# Substitutions in a Nanobody Against the Sp100-rs HSR Domain

A cysteine on a helix, surrounded by hydrophobic and charged side chains, marked the site examined here. It belonged to the target, the HSR domain of mouse Sp100-rs, and the binder was a nanobody of 119 residues. Nothing was assayed: all structures and effects on binding were predicted by a model.

Target sequence: GSPRMSTEQENTEMHLIECMLKHFKIQKVAISNAIRSTFPFLESLRDREFITGKMYEDLLDSCRSLVPVDKVIYRALEELEKKFDMTVLCKLFNEVNMEKYPDLNLLRRSFECGAK

Starting binder: QLQLVESGGGLVQPGGSLRLSCEASGSSSIIAEMAWYRQAPGKQRELVAWISYSRRTHYADSVKGRFTISRDNAKNTVYLQMNSLRPEDTAIYYCAAEVWEDGEVREHWGKGTPVTVSS

Computed backbone of the complex, before any changes:
Amino acid sequence: GSPRMSTEQENTEMHLIECMLKHFKIQKVAISNAIRSTFPFLESLRDREFITGKMYEDLLDSCRSLVPVDKVIYRALEELEKKFDMTVLCKLFNEVNMEKYPDLNLLRRSFECGAK
Amino acid sequence: QLQLVESGGGLVQPGGSLRLSCEASGSSSIIAEMAWYRQAPGKQRELVAWISYSRRTHYADSVKGRFTISRDNAKNTVYLQMNSLRPEDTAIYYCAAEVWEDGEVREHWGKGTPVTVSS
Repeated sequence: GSPRMSTEQENTEMHLIECMLKHFKIQKVAISNAIRSTFPFLESLRDREFITGKMYEDLLDSCRSLVPVDKVIYRALEELEKKFDMTVLCKLFNEVNMEKYPDLNLLRRSFECGAK
Repeated sequence: QLQLVESGGGLVQPGGSLRLSCEASGSSSIIAEMAWYRQAPGKQRELVAWISYSRRTHYADSVKGRFTISRDNAKNTVYLQMNSLRPEDTAIYYCAAEVWEDGEVREHWGKGTPVTVSS
């Protein structure tokens, strides 16, 4: 449920989150291009329960069937979109992902105030 | 800078209950995930539970069914209700918070609150 904040603080916070979601939707292709390998991205999503164990296995099976990695990642990003909140955003750009996928750095910075 | 202050720890008999609180203050940033960790003497720090901004929760297997994590986003506070306490729950309990701050993901930790479960 929604937090019990003051009305002004709650409206500002909700607006920011809505802005971040809109930007996330626009950037999904760019994000999928930056995440060039499934490990550790897909495993972290499963471990954090953003995707089920079944979905995780299906995504890996897609890679074995020669579906390009960026398409597999995009499908995982669609699941993150459905569950989007500030936790999703922070987990996408966590230290592990930023180290493994340095092309995310420019994308992370684009999330400042919902992008230009 | 964001500060996390834990409270509610203490000495309790086996089978008893405690409620830990952790209040975050000193920042207007949105706090994303909040979590409780614990560290027993001579052991590595381990996750106890986390709670997302949207209140999705996760528990370590050793505490499932006995501990409940919750949060009050209006107060920037996370709670850990600990029931049916056991001697192996004895540890220093740490609050952690993940924050989106100035375009960066930052992790903050409290100083911890000791919990002792003993006859």

Residues are numbered sequentially along each chain, without an antibody numbering scheme. At the start, the target's Cys90 touched binder residues Ala32 in CDR1 and Glu98, Trp100 and Val105 in CDR3, while CDR2 lay against the target's Asp85 and Thr87. Each step was compared with the baseline, the best design up to that point, and every substitution was in the binder.

## Step 1

Once p.Ser54Lys, p.Arg56Tyr and p.Glu104Arg were introduced, binding was expected to decrease relative to the baseline. In CDR2, Lys54 gave up serine's side-chain hydrogen bond to target Asp85 and bonded to the backbone of target Phe84. Tyr56 rested on target Lys83, whereas arginine had rested on Phe50. In CDR3, a salt bridge to target Arg108 became a close pairing of positive charges. Repulsion may have contributed, but the three effects could not be separated, and the variant was set aside.

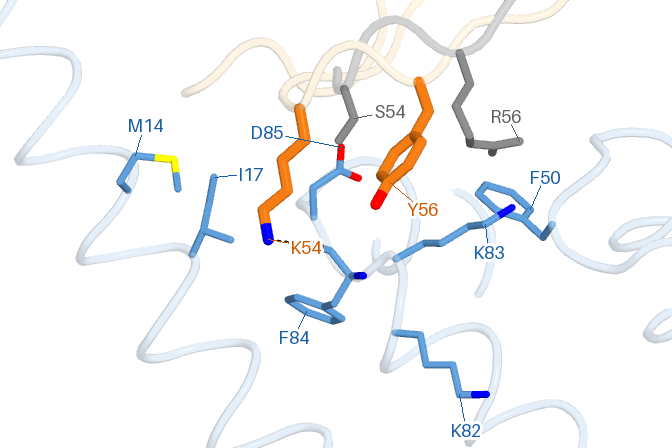
Substitutions p.Ser54Lys and p.Arg56Tyr near target Phe50, Lys83, Phe84 and Asp85, with old side chains gray, new ones orange and target residues blue. Only one of the repeated predictions is pictured each time, with dashes for its possible hydrogen bonds; the text follows the consensus of the predictions, so the two can differ.

## Step 2

With p.Glu98Ile engineered into the binder, the target was predicted to find it a slightly looser partner. Glu98 had lain against target Cys90 and Lys91, forming a salt bridge with the lysine. Isoleucine kept only the Cys90 contact, suggesting that the negative charge made a modest contribution. Glu98 stayed.

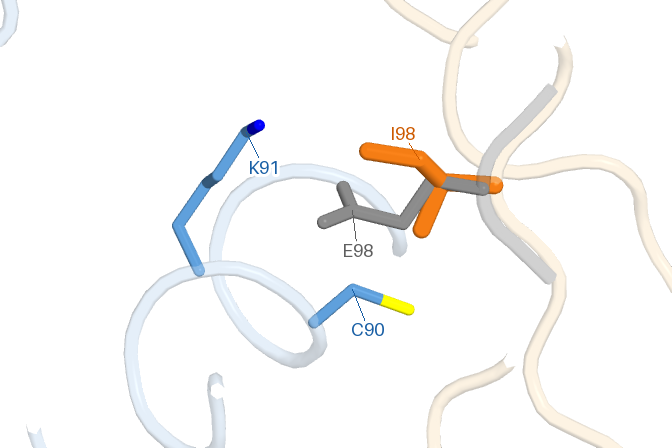
Substitution p.Glu98Ile beside target Cys90 and Lys91.

## Step 3

Relative to the baseline, p.Val105Pro was predicted to be slightly beneficial for binding. Proline covered target Cys90 and Phe93 as valine had. Nearby, the binder's Glu104 gained packing against target Arg108, while its Trp100 lost touch with target Phe111. Because proline restricts the backbone, it may have steadied CDR3 while preserving a nonpolar contact. Pro105 entered the baseline.

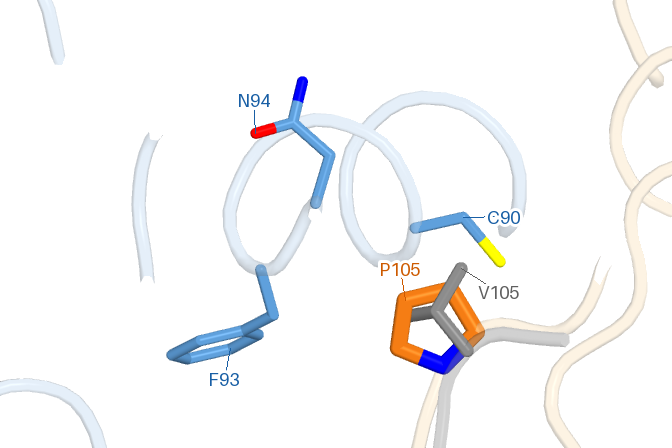
Substitution p.Val105Pro beside target Cys90, Phe93 and Asn94.

## Step 4

For p.Arg56Tyr with p.His58Asn, the predicted affinity was classed as essentially unaltered. Asn58 reproduced the hydrogen bond that histidine made to target Glu49, consistent with both side chains being donors. Tyr56 left target Phe50 and found no lasting partner, apparently at little cost. Neither CDR2 substitution was kept.

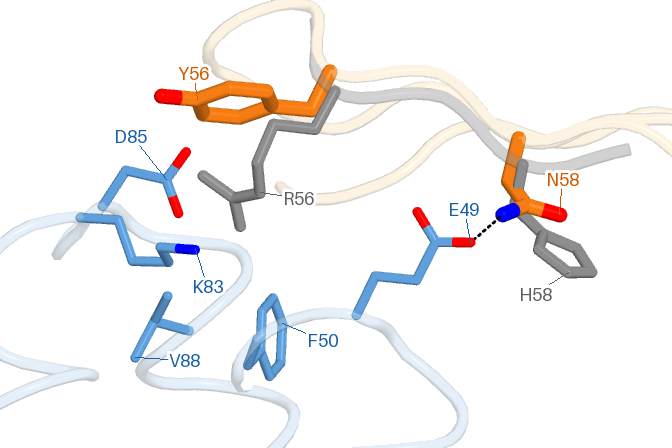
Substitutions p.Arg56Tyr and p.His58Asn near target Glu49, Phe50 and Lys83.

## Step 5

The computed effect of p.Arg56Tyr alone, judged against the baseline, was neutral. Arginine's contact with target Phe50 gave way to a glancing approach to target Lys83, and the binder's Tyr53 and His58 lost hydrogen bonds to target Glu13 and Glu49, respectively. These contacts seemed dispensable in this background. The baseline stood.

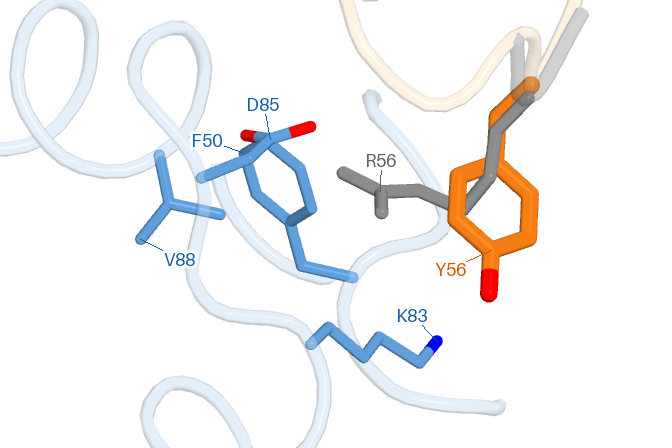
Substitution p.Arg56Tyr near target Phe50 and Lys83.

## Step 6

Introduced into the binder that now carried Pro105, p.Ser54Lys, p.Arg56Tyr and p.Glu104Arg gave a modelled affinity that was roughly conserved. As in step 1, Lys54 bonded to the backbone of target Phe84, Tyr56 met target Lys83, and Arg104 replaced a salt bridge with a like charge beside target Arg108.

This time Arg104 also packed against that arginine, although the contacts did not clearly explain the milder result. The same substitutions could evidently rank differently in closely related backgrounds. The variant was not adopted.

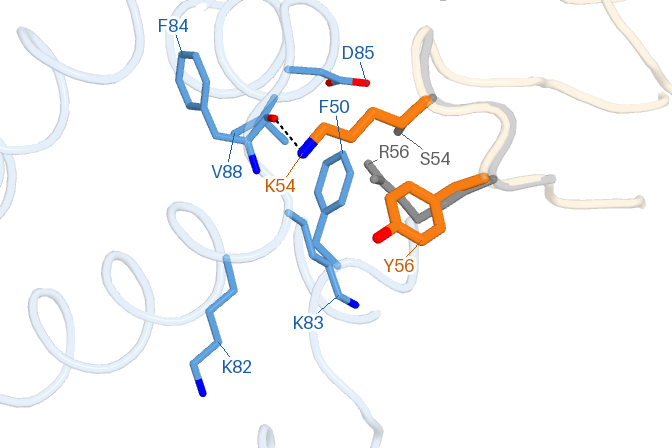
Substitutions p.Ser54Lys and p.Arg56Tyr near target Phe50, Lys83, Phe84 and Asp85.

## Step 7

Once p.Ser54Arg was in place, binding was expected to stay level with the baseline. Arginine donated hydrogen bonds to the target backbone at Lys82, Lys83 and Phe84 and kept the main-chain bond to target Asp85, but serine's side-chain bond was gone. The new bonds may merely have offset that loss and the cost of ordering a flexible side chain. Ser54 was retained.

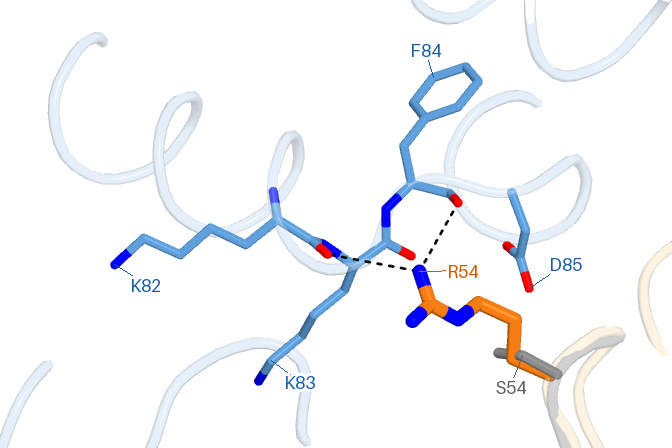
Substitution p.Ser54Arg beside target Lys82, Lys83, Phe84 and Asp85.

## Step 8

With p.Ile30Phe built into CDR1, the target was predicted to find the binder a looser partner. Phenylalanine met the same target residues as isoleucine: Glu13, Leu16, Ile17 and Met86. However, the binder's Ala32 lost contact with target Thr87 and Cys90, and its Ser52 also left Thr87. The larger ring perhaps displaced its neighbours from the surface. Ile30 stayed.

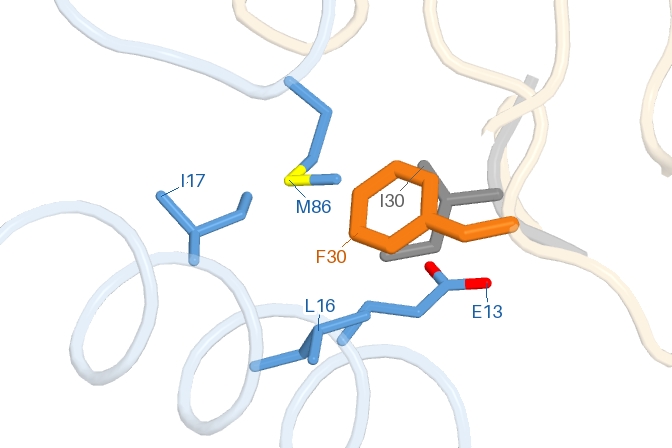
Substitution p.Ile30Phe among target Glu13, Leu16, Ile17 and Met86.

## Step 9

Together, p.Ser52Thr, p.Ser54Lys and p.Glu104Arg were predicted to be beneficial relative to the baseline. In CDR2, Thr52 kept serine's contact with target Thr87 and added a hydrogen bond to target Asp85, while Lys54 again reached the backbone of target Phe84. Arg104 lost glutamate's salt bridge and only brushed target Arg108, and the binder's Trp100 regained target Phe111.

Threonine offers both a hydroxyl and a methyl group, which plausibly suited this spot. The variant differed from that of step 6 at both positions 52 and 56, however, so threonine could not take sole credit. All three substitutions were carried forward.

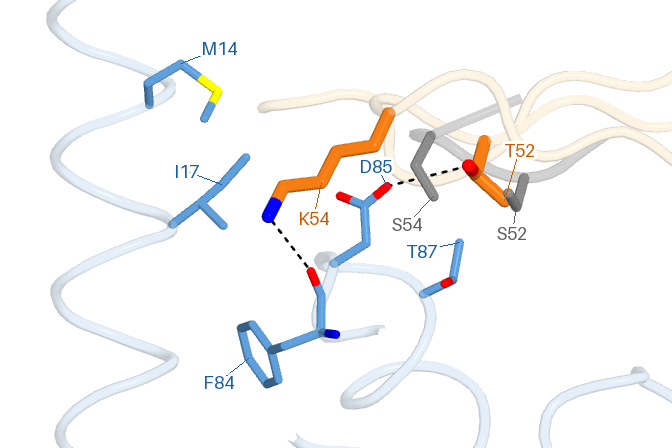
Substitutions p.Ser52Thr and p.Ser54Lys near target Phe84, Asp85 and Thr87.

## Step 10

For p.Trp100Met with p.Arg104Gln, the predicted affinity was classed as probably compromised. Tryptophan had spanned target Met86, Leu89, Cys90, Phe93 and Phe111, whereas methionine reached only Met86 and Cys90. Gln104 settled against target Arg108 without a like charge. Any benefit from that was presumably outweighed by poorer coverage of the hydrophobic patch, and the baseline was kept.

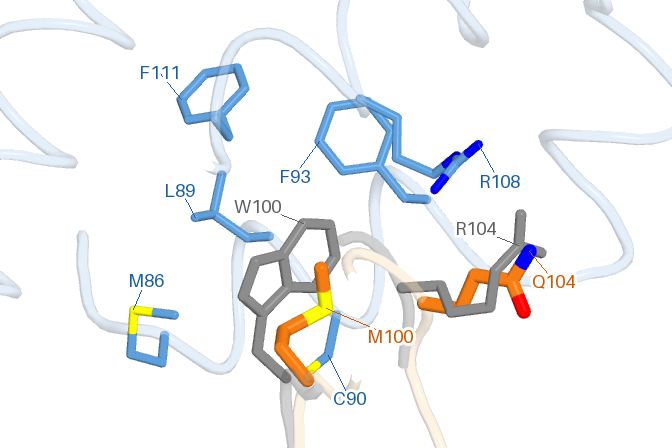
Substitutions p.Trp100Met and p.Arg104Gln near target Met86, Cys90, Phe93, Arg108 and Phe111.

## Step 11

The computed effect of p.Ser28Tyr, p.Thr52Gln and p.Trp100Thr on binding, judged against the baseline, was a large reduction. The variant could not be placed reliably on the target, so its contacts were unknown. Beforehand, Ser28 in CDR1 had lacked a stable partner, Thr52 had engaged target Asp85 and Thr87, and Trp100 had covered the hydrophobic patch. Disturbing CDR2 and CDR3 together was a plausible cause. None of the substitutions was kept.

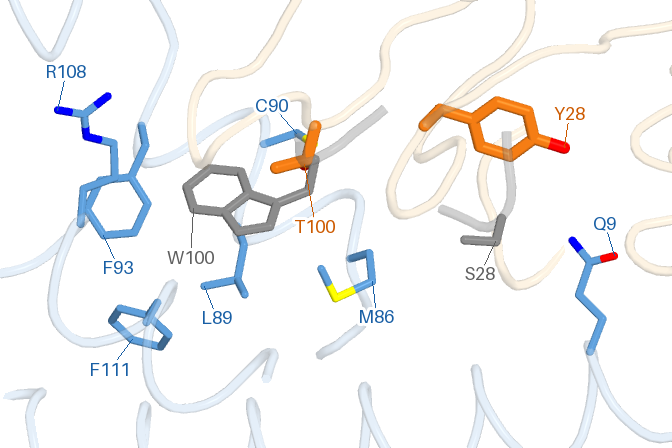
Substitutions p.Trp100Thr and p.Ser28Tyr with target Gln9, Met86, Cys90, Phe93 and Phe111.

## Step 12

Introduced together, p.Ser27Tyr, p.Lys54Tyr and p.Gly103Trp gave a predicted affinity that was about conserved. Tyr27 in CDR1 made new contacts with the target's terminal Gly1 and Ser2. Trp103 in CDR3 kept glycine's backbone bond to target Arg108 and leaned on target Arg109 and Glu112. Tyr54 touched target Ile17 but gave up the hydrogen bonds to target Phe84 and Asp85. Gains and losses may have cancelled, and the baseline stood.

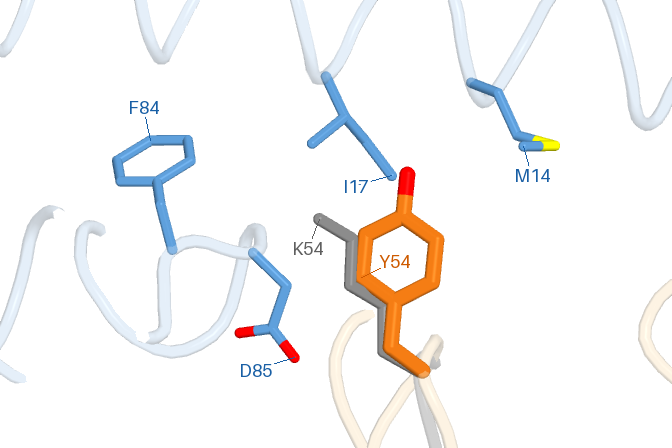
Substitution p.Lys54Tyr near target Met14, Ile17, Phe84 and Asp85.

## Step 13

Once p.Arg56Tyr and p.Val99Gln were combined, binding was expected to decrease relative to the baseline. Position 56 again exchanged target Phe50 for Lys83, while position 99 in CDR3 only grazed target Cys90 with either side chain. Elsewhere, the binder's Thr52 lost its hydrogen bond to target Asp85, and its Ile30 left target Leu16. Since Tyr56 had been neutral in step 5, the cost may have depended on the pairing or the newer background. The pair was set aside.

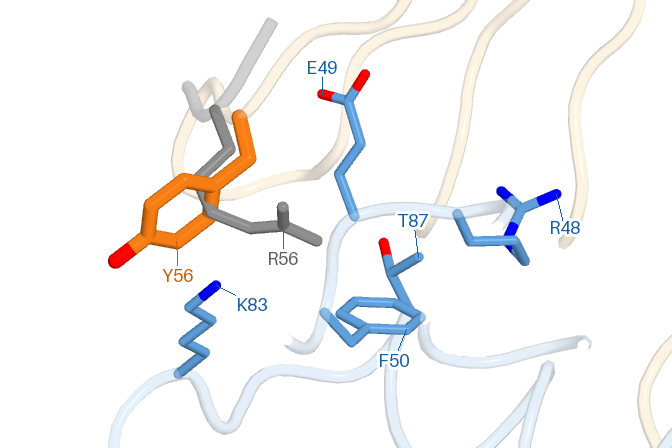
Substitution p.Arg56Tyr near target Glu49, Phe50 and Lys83.

## Step 14

With p.Thr52Gln, p.Lys54Thr and p.Arg104Glu engineered in, the target was predicted to find the binder a looser partner. Gln52 lay against target Asp85 and Thr87 but lacked threonine's hydrogen bond. Thr54 bonded through its side chain to Asp85 in place of the target's Phe84 backbone. Glu104 hardly reached target Arg108, so restoring the charge did not restore the salt bridge. A poorer fit of CDR2 was a reasonable inference, and the baseline remained.

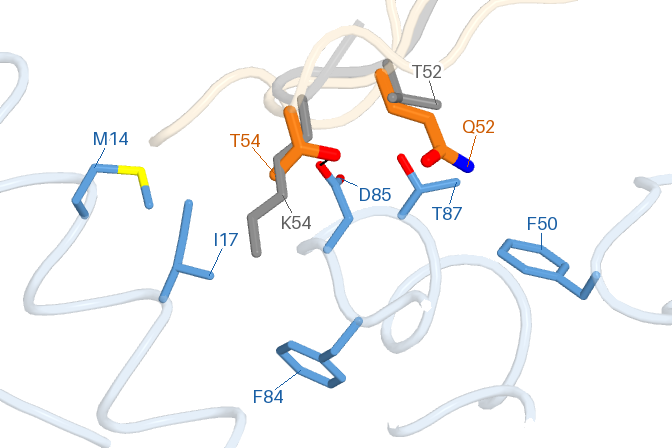
Substitutions p.Thr52Gln and p.Lys54Thr near target Phe84, Asp85 and Thr87.

## Step 15

Relative to the baseline, p.Thr57Ile with p.Val99Gln was predicted to be beneficial for binding. Before and after, position 57 in CDR2 only skimmed target Glu49, and position 99 did the same at target Cys90, so the contacts did not explain the gain. An effect on loop shape was possible, but neither substitution was tried alone, and Gln99 had also appeared in the lower-ranked pair of step 13. Both entered the baseline.

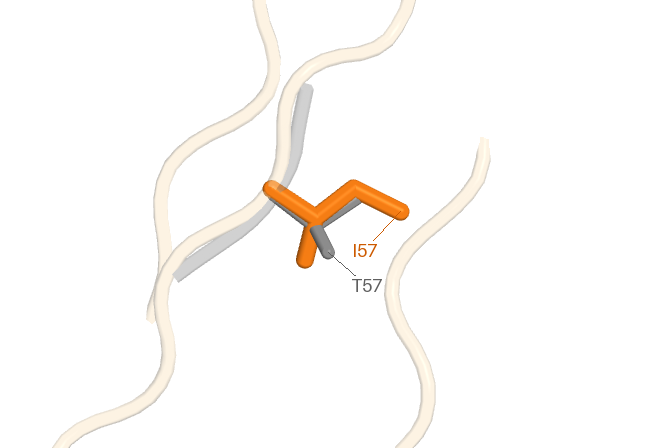
Substitution p.Thr57Ile, with no target residue near enough to be drawn.

## Step 16

For p.Ser28Asp, p.Lys54Asn and p.Trp100Met, the modelled affinity was classed as compromised. Asp28 found a new partner in target Lys116, but Asn54 lost the hydrogen bonds to target Phe84 and Asp85. Met100 retained only target Leu89 and Cys90, losing tryptophan's wider packing and its hydrogen bond to the backbone of target Phe111. As in step 10, the result was consistent with a preference for a broad ring, without isolating it. The baseline stood.

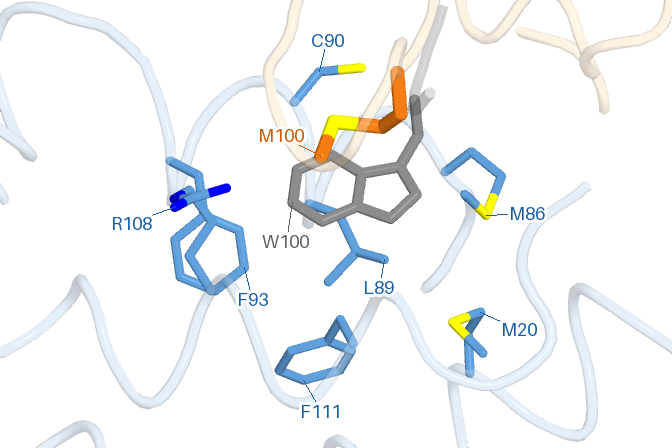
Substitution p.Trp100Met among target Met86, Leu89, Cys90, Phe93 and Phe111.

## Step 17

The predicted effect of p.Glu33Ser, p.Glu98Asp and p.Pro105Phe on binding, judged against the baseline, was a large reduction. No trustworthy arrangement of the complex emerged, leaving only the old contacts as evidence. Glu33 in CDR1 had formed salt bridges with target Arg48 and Lys91, Glu98 had paired with the same lysine, and Pro105 had covered target Cys90 and Phe93. Removing one acid, shortening another and adding a bulky ring could each have contributed. The variant was dropped.

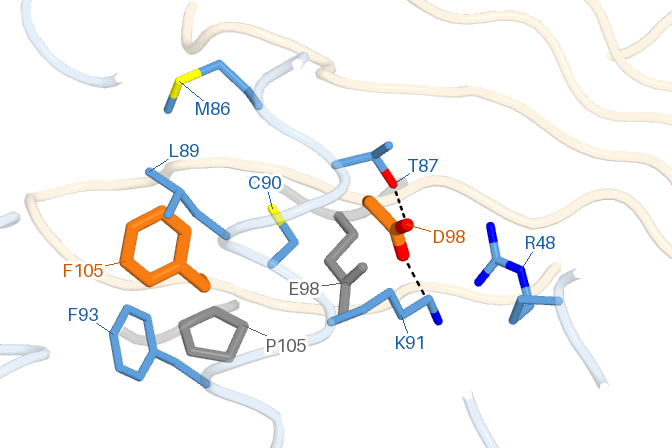
Substitutions p.Pro105Phe and p.Glu98Asp near target Arg48, Cys90, Lys91 and Phe93.

## Step 18

Introduced into the binder, p.Lys54Val and p.Asp102Tyr gave a computed affinity that was compromised. Val54 touched target Met14 and Asp85 but made none of lysine's hydrogen bonds. Position 102 in CDR3 stayed at the fringe of target Arg108 and Glu112. The binder's Glu33 and Trp50 also lost hold of target Arg48, suggesting a disturbance beyond the substituted positions. Neither change was kept.

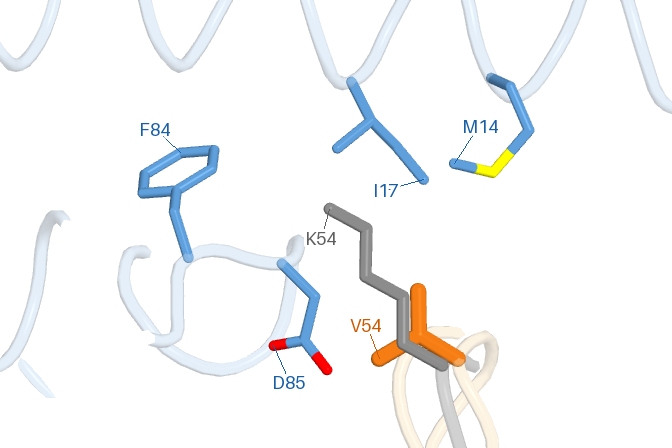
Substitution p.Lys54Val near target Met14, Ile17, Phe84 and Asp85.

## The resulting design

The best design overall was the variant of step 15, which ranked far above the start in predicted binding and had a confidently modelled interface. It carried p.Ser52Thr, p.Ser54Lys, p.Thr57Ile, p.Val99Gln, p.Glu104Arg and p.Val105Pro.

Final binder: QLQLVESGGGLVQPGGSLRLSCEASGSSSIIAEMAWYRQAPGKQRELVAWITYKRRIHYADSVKGRFTISRDNAKNTVYLQMNSLRPEDTAIYYCAAEQWEDGRPREHWGKGTPVTVSS

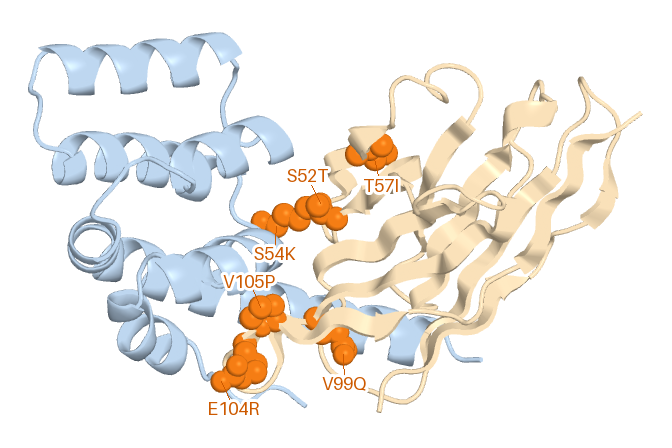
The whole final complex, with the target pale blue, the binder pale orange and side chains that differ from the start as orange spheres.

The predictions favored a binder that covered the target's hydrophobic patch around Cys90 and Phe93 with tryptophan at position 100 and a compact residue at 105, where proline had a slight edge over valine. They preferred isoleucine to phenylalanine at position 30. The best design also kept glutamates at 33 and 98, opposite the basic patch formed by target Arg48 and Lys91.

At the target's Phe84 and Asp85, the favored arrangement used hydrogen bonds from binder Thr52, Lys54 and the backbone of Tyr53. Thr52 and Lys54, like Ile57, Gln99 and Arg104, were supported only in combination, and a salt bridge from position 104 was not required.

The predictions argued against added bulk at position 30 and, mildly, against losing the charge at 98. Combined substitutions also cautioned against shrinking Trp100, placing glutamine at 52 or altering Glu33 and Glu98 together. Extra aromatic contacts at the rim brought no net predicted gain.